Scientist: The surface this minibinder covers is a patch of strands and loops on a lipoprotein.

The target's sequence is MLSTAATLAATTAPTHAAPPPAAPTPAPDPVVLDCSSKPQIRPEEYLLACGDGNNRLVDLRWNTWGNTATATGTDMVNDCRPYCAAGRFRPYPVTVTLSHPQPWPDHPDTHRYTTIRLLYTDTAPTPVPKDVTYKLVYDSPDTP

The starting binder is MITAEELKKKFEEIKKKYPDYSSNPGGFVIEFLNEEFGIKNYDVIQMTSDQLLEFAIKKVKENE

Structure prediction before any mutation:
Amino acid sequence: MLSTAATLAATTAPTHAAPPPAAPTPAPDPVVLDCSSKPQIRPEEYLLACGDGNNRLVDLRWNTWGNTATATGTDMVNDCRPYCAAGRFRPYPVTVTLSHPQPWPDHPDTHRYTTIRLLYTDTAPTPVPKDVTYKLVYDSPDTP
Amino acid sequence: MITAEELKKKFEEIKKKYPDYSSNPGGFVIEFLNEEFGIKNYDVIQMTSDQLLEFAIKKVKENE
């Protein structure tokens, strides 16, 4: 709940209200895990479809990388017509938001983003909506 | 619907047949989950092929 908010205020105020406490040290930036659970920071490409490889983000230009991370880029989606081995990857301009950093288990002091939002700025790949959010972290399949 | 053992056997056959196409067994499982359980590709988008197989085996066993 509360990161220890023990402010070690050095009170040196000579004649008036106590000085404000020192600004807290900014938390380290989170990472995003790729399909191999490797940490990435501001990746230029990001494979989104880990099971079949048919959706990947390319040409990512990150504007921010903090509690949320935002980028512009292109979602390359295989149209699978007539089937995926014969399909073509089609470009869909998109903005990307990573959010909800959570502690990365067994990695002290490292947080990873758990949520990715895609907002297509032109056409979305049918039948995906123009504004869609995916989990980057799944609970165990053994958990109902 | 096939059994969990048959599903795993087909997955392994595809994996051996296409060793340089690691996404092919994942694609098979994605199609299976959609056809048998109505699970959409985008609901499991970040699952690897091995995670997809484990998930599908669990779904089949729950319905056996």
């Amino acid at each position: 709940m509360l990161s220890t908010a023990a402010t070690l205020a050095a009170t040196t105020a000579p004649t008036h209200a106590a000085p404000p406490p020192a600004a807290p040290t900014p938390a380290p930036d989170p990472v995003v895990l790729d399909c191999s659970s490797k940490p990435q920071i501001r990746p230029e490409e990001y494979l989104l479809a880990c099971g079949d490889g048919n959706n990947r983000l390319v040409d990512l230009r990150w504007n921010t990388w903090g509690n949320t991370a935002t980028a512009t880029g292109t979602d390359m989606v295989n149209d699978c017509r007539p089937y995926c081995a014969a399909g073509r990857f089609r470009p869909y301009p998109v903005t990307v938001t990573l959010s909800h950093p959570q502690p990365w288990p067994d990695h002290p002091d490292t947080h990873r983003y758990t949520t990715i939002r895609l907002l297509y700025t032109d056409t979305a790949p049918t039948p995906v909506p123009k504004d869609v959010t995916y989990k980057l972290v799944y609970d165990s399949p053994d958990t109902p | 619907m096939i059994t969990a053992e048959e599903l795993k056997k087909k997955f392994e056959e595809i994996k051996k047949k296409y060793p340089d196409y690691s996404s092919n067994p994942g694609g098979f499982v994605i199609e299976f989950l959609n056809e048998e359980f109505g699970i959409k590709n985008y609901d499991v988008i970040q699952m690897t092929s091995d995670q997809l197989l484990e998930f599908a085996i669990k779904k089949v066993k729950e319905n056996e």

How do they meet?

Colleague: A binder loop lies against target L48, A49 and Y134, while the flanking helices reach target G51, D52 and P141. All structures and outcomes here are computed, not measured. Substitutions are always in the binder, and the residues they touch belong to the target.

Scientist: What does the opening round, S23F+N41R+Y42F, do?

Colleague: S23 rests against target D52 and Y42 against Y134, while N41 has no lasting partner. The trio is predicted to strengthen binding and is kept. F23 spreads over L47 and G51 through G53, R41 forms a salt bridge with D52, and F42 moves to P127 and V128. Added nonpolar contact and charge pairing may both help.

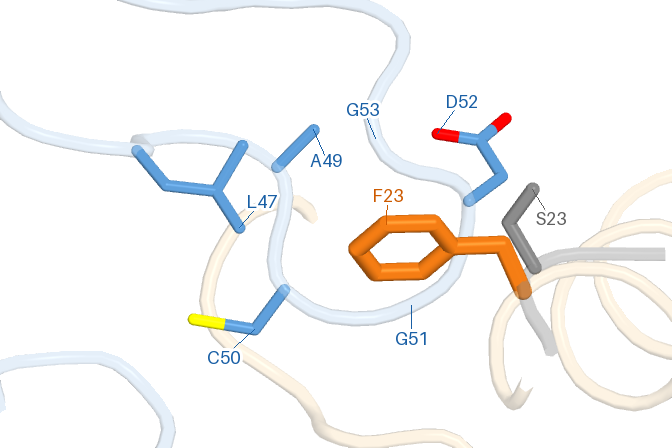
S23F near target L47 and G51 to G53, with the old side chain gray, the new one orange and target residues blue. Only one of the repeated predictions is pictured each time, with dashes for its possible hydrogen bonds; the text counts only contacts that most of the models share.

Scientist: And I30V+I45L+Q46S+L52R on top of that?

Colleague: I30 touches target D52, I45 lies against L48, A49, N55 and Y134, Q46 hydrogen-bonds to L48's backbone, and L52 meets G51. The calculation strongly disfavors the set, so it is dropped. No reliable placement emerges, leaving no contacts to explain why.

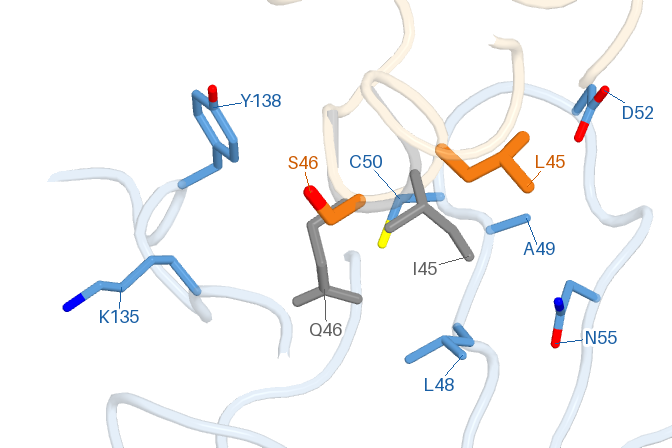
I45L+Q46S overlaid on the earlier design's pose, near target L48, A49 and N55.

Scientist: What about G26M+I30L+Q46N+M47H?

Colleague: G26 grazes target G51, I30 meets D52, and Q46 and M47 hydrogen-bond to the backbones of L48 and G51. Predicted binding is far weaker, and none is retained. The binder's position is again uncertain, as is the cause.

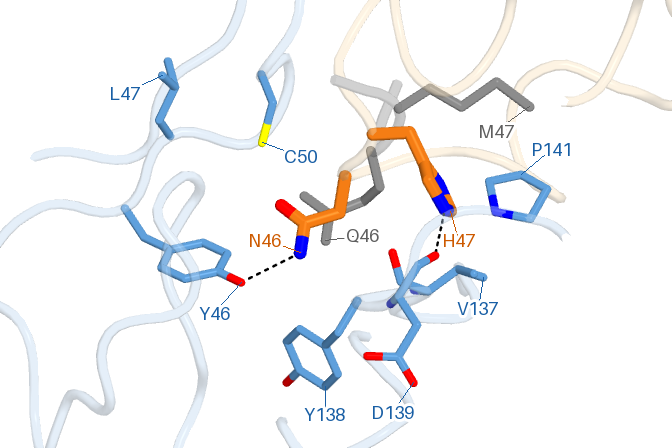
Q46N+M47H near target Y46, L47 and Y138.

Scientist: How does I45L+Q46F+M47Y+F55L fare?

Colleague: I45 and Q46 sit by target L48, M47 pairs its backbone with G51, and F55 has no stable contact. This variant is predicted to bind more tightly and becomes the best design so far. F46 nestles among L48, I116, Y134 and L136 and makes a backbone hydrogen bond with L48. L45 keeps its side-chain neighbours, Y47 reaches P141, and L55 meets P144. Binder R41 trades its salt bridge for N78's backbone and C80. An aromatic ring plausibly suits the hydrophobic patch better than glutamine, though no substitution is isolated.

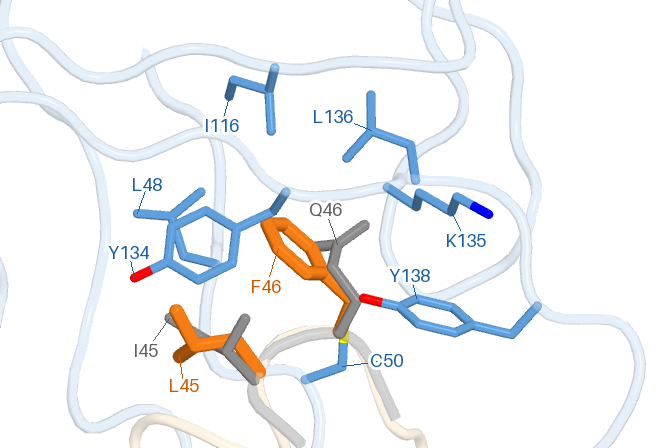
Q46F+I45L beside target L48, I116, Y134 and L136.

Scientist: What happens with I39V+R41H+D43S+E54N?

Colleague: R41 holds target N78 and C80, I39 and D43 skim P144, and E54 skims P141. The combination is predicted to impair binding greatly and is discarded. H41 hydrogen-bonds to D52 instead, and binder Y47 leaves P141. Histidine may lack arginine's reach.

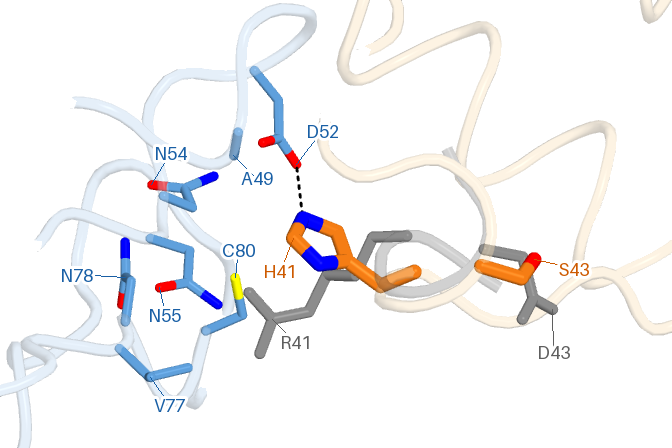
R41H+D43S near target D52, N78 and C80.

Scientist: And S22D+K40S+S49A+E64Q?

Colleague: Only S49 has even a light contact, with target G51. The calculation favors this set, and all four carry forward. D22 and A49 just brush G51, so the contacts don't explain the gain.

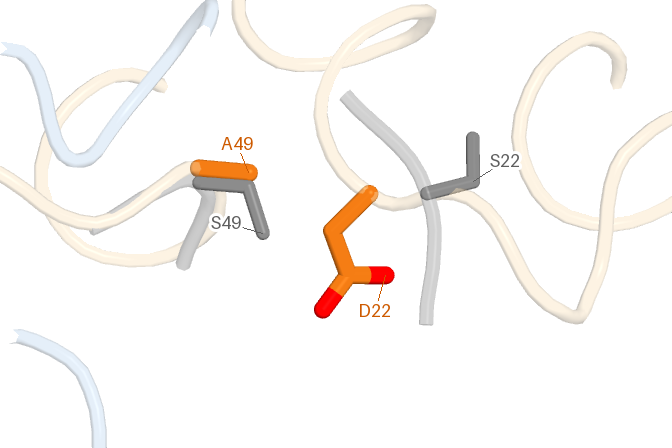
S49A+S22D, with no target residue close enough to draw.

Scientist: What comes of I2M+F23I+F42Y+E54K?

Colleague: F23 covers target L47 and G51 through G53, while F42 touches V77, P125, P127 and V128. E54 grazes P141, and I2 has no partner. Predicted binding is weaker, so the set is dropped. I23 retains only D52, and Y42 loses V77 and P125. A smaller side chain at 23 and a hydroxyl beside nonpolar residues could both cost contact.

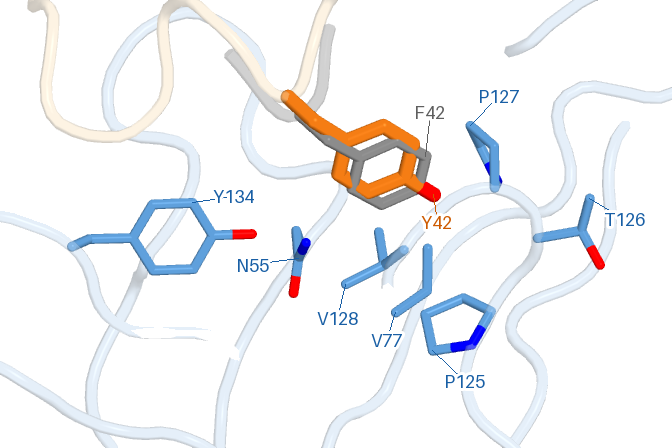
F42Y near target V77, P125, P127 and V128.

Scientist: How about R41T+L45I+F46P?

Colleague: R41 engages target N78 and C80, while L45 and F46 share the patch around L48 and Y134. This variant is predicted to bind much more weakly and is set aside. T41 hydrogen-bonds to D52, I45 loses A49 and N55, and P46 touches only L136. Proline has neither an aromatic ring nor a backbone NH, which may explain the lost packing and hydrogen bond with L48.

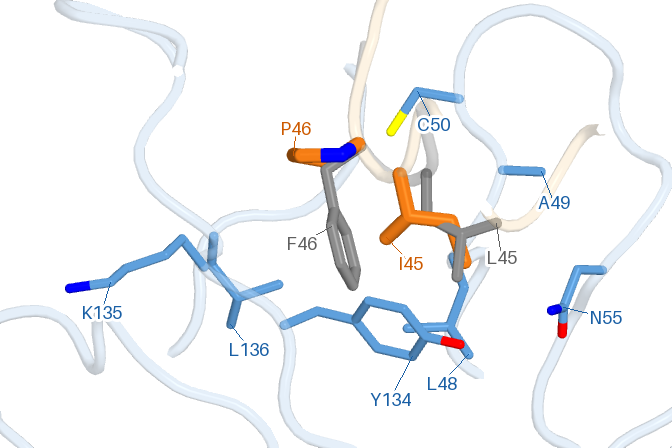
F46P+L45I beside target L48, Y134 and L136.

Scientist: What does F23R+V44F+F46L+Y47N do?

Colleague: F23 covers the loop around target D52, V44 brushes P144, and F46 fills the hydrophobic patch. Y47 touches V137 and P141 and hydrogen-bonds to D142's backbone. The set is heavily disfavored by the calculation and is not kept. L46 loses I116, Y134 and V137, and N47 swaps its side-chain partners for Y138. R23 gains a hydrogen bond to C50 but loses G53, while F44 finds nothing. Giving up the rings probably leaves too much surface uncovered.

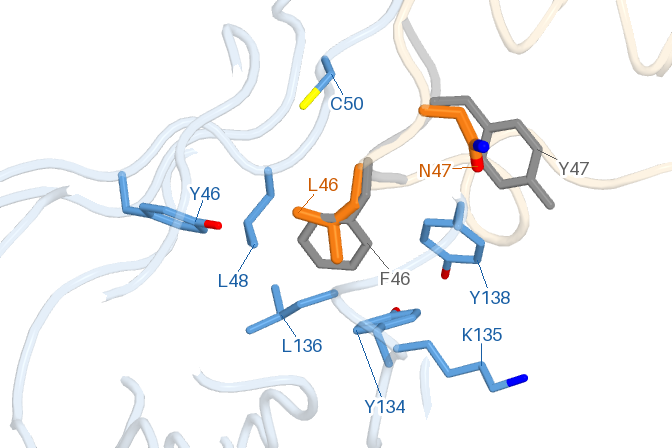
F46L+Y47N near target L48, Y134, L136 and Y138.

Scientist: And F23S+N34D+F42Y+Y47M?

Colleague: F23 lies by target D52, F42 by P125 and Y47 by P141, while N34 makes no regular contact. These substitutions are predicted to weaken binding and are dropped. S23 keeps only D52, Y42 loses P125, and M47 retains just the backbone bond to G51. Reduced packing is again a likely cause.

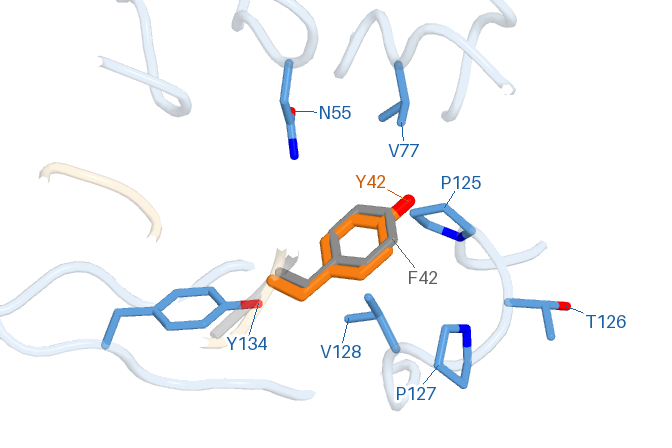
F42Y beside target V77 and P125 to V128.

Scientist: What about V44E+Y47A+E54A?

Colleague: V44 and E54 lightly touch target P144 and P141, and Y47 reaches V137, P141 and D142. The calculation disfavors the change, so the best design so far stands. A47 keeps only the backbone bond to G51, E44 has no partner, and A54 meets P144. Tyrosine's side chain may therefore add something, though the other substitutions could matter.

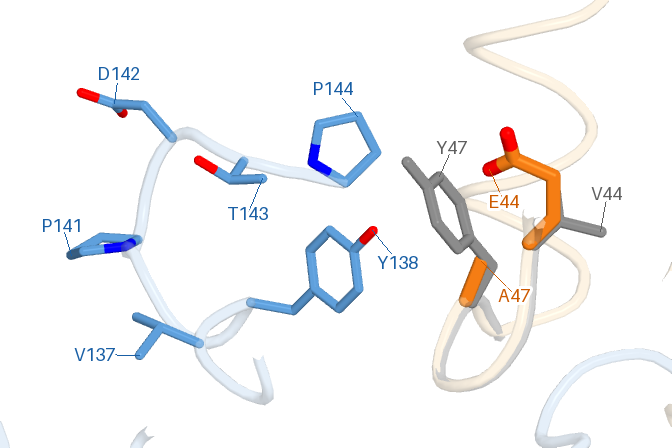
Y47A+V44E near target V137, P141, D142 and P144.

Scientist: How does K8E+F42Y+F46I turn out?

Colleague: K8 has no partner, F42 sits against target V77 and the P125 loop, and F46 occupies the patch at L48. Binding is predicted to be weaker, and the set is discarded. Y42 loses V77 and P125, while I46 loses I116, V137 and the backbone bond to L48. Binder R41 returns to D52 and binder L45 gains a backbone bond with C50, apparently without compensating. Shape seems to matter alongside hydrophobicity.

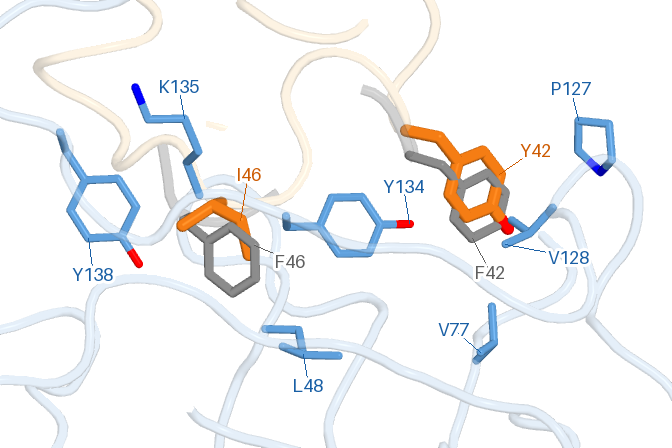
F46I+F42Y near target L48, V77, P127 and Y134.

Scientist: And Y21N+N24I+E54M?

Colleague: Y21 and N24 lack lasting contacts, and E54 only skims target P141. This round is predicted to improve binding, and all three are kept. M54 settles against P141, while N21 and I24 stay unengaged. Methionine plausibly suits proline's nonpolar ring, but cannot take sole credit.

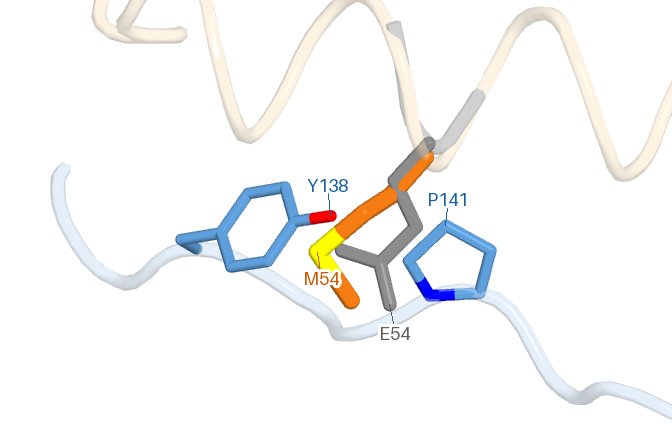
E54M beside target Y138 and P141.

Scientist: What follows from I30N+F42L+L55P?

Colleague: I30 touches target G51 and D52, F42 holds V77 and the P125 loop, and L55 grazes P141. Predicted binding is far weaker, so none stays. There is no trustworthy pose to interpret, although proline could disrupt the binder's third helix.

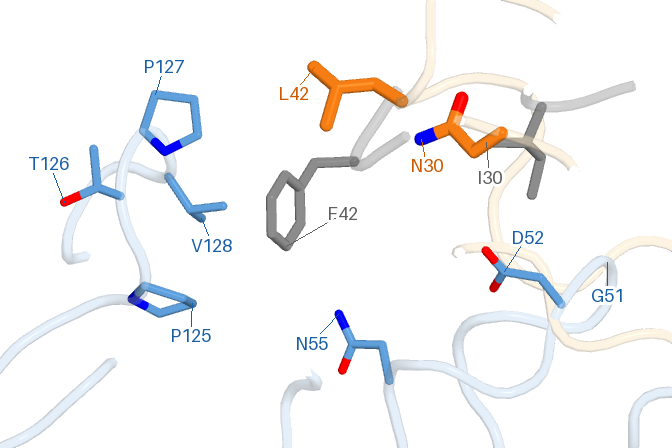
F42L+I30N overlaid on the earlier design's pose, near target G51, D52, P125 and P127.

Scientist: How about R41Q+L45N+Q51V?

Colleague: R41 meets target N78 and C80, L45 contacts L48, A49, N55 and Y134, and Q51 is unengaged. The trio is predicted to weaken binding sharply and is dropped. Q41 loses both partners, and V51 reaches P141. N45 gains backbone bonds with C50 and G51 but packs only against A49. Those bonds seemingly cannot replace what leucine and arginine provide.

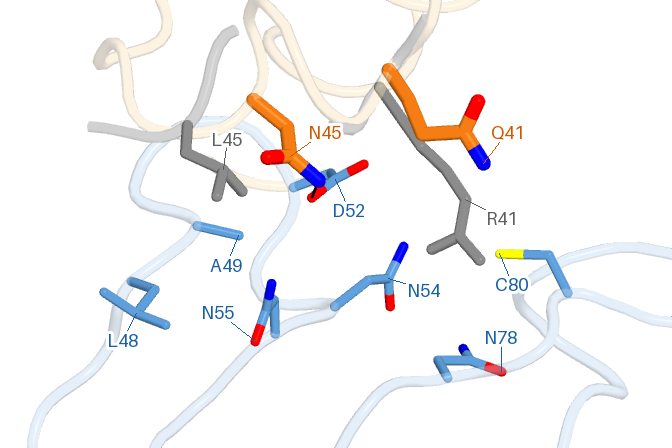
L45N+R41Q near target L48, A49, N78 and C80.

Scientist: And I30T+D43E+V44L?

Colleague: I30 rests on target G51 and D52, while D43 and V44 have no regular partners. Predicted binding is essentially unchanged, and the set is not adopted. T30 touches and hydrogen-bonds to D52, perhaps offsetting the lost G51 contact. E43 and L44 remain free, and binder R41 exchanges its N78 bond for contact with C84.

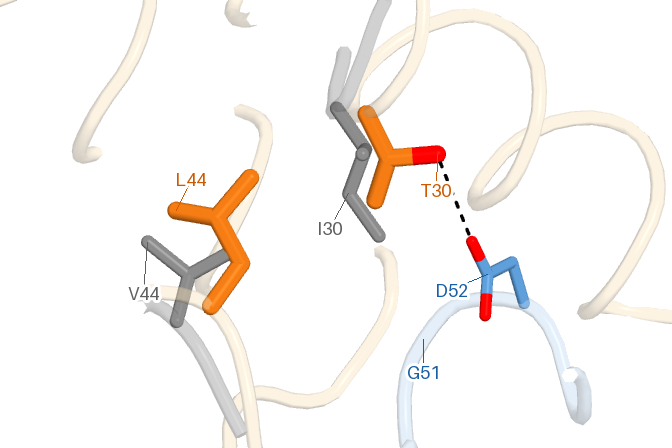
I30T+V44L with target G51 and D52.

Scientist: Which design comes out best overall?

Colleague: The one combining S23F+N41R+Y42F, I45L+Q46F+M47Y+F55L, S22D+K40S+S49A+E64Q and Y21N+N24I+E54M. It is predicted to bind far more tightly than the start, with a confidently modelled interface.

Its sequence is MITAEELKKKFEEIKKKYPDNDFIPGGFVIEFLNEEFGISRFDVLFYTADQLLMLAIKKVKENQ

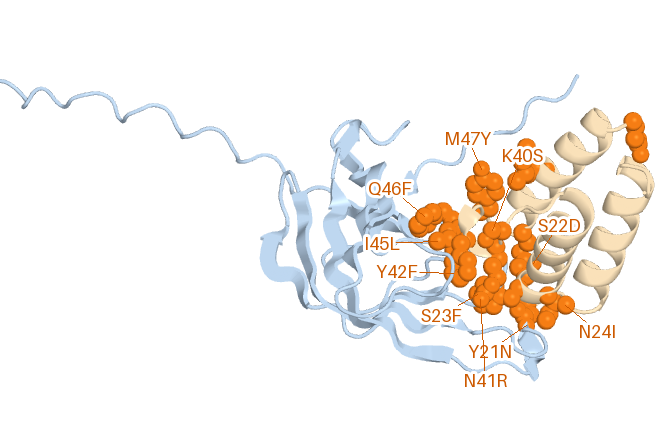
The whole final complex, with the target pale blue, the binder pale orange and side chains that differ from the start as orange spheres.

Scientist: So what does this target want from a binder?

Colleague: The predictions favor a largely hydrophobic binder loop: phenylalanine at 46 against target L48, I116, Y134 and L136, leucine beside it at 45, and phenylalanine at 42 against V77 and the P125 loop. Backbone hydrogen bonds from 46 and 47 secure that binder loop, and a long arginine at 41 reaches N78 and C80. Tyrosine is favored at 47, although only its backbone bond persists in the final model. On the helices, the predictions favor an aromatic ring at 23, leucine at 52 by target G51, and methionine at 54 by P141. Position 30 appears to accept isoleucine or threonine.

They disfavor sets that shrink the rings at 23, 46 or 47, add a hydroxyl at 42, shorten 41, make 45 polar, or put proline at 46 or 55. Because the substitutions come in groups, each preference remains an inference.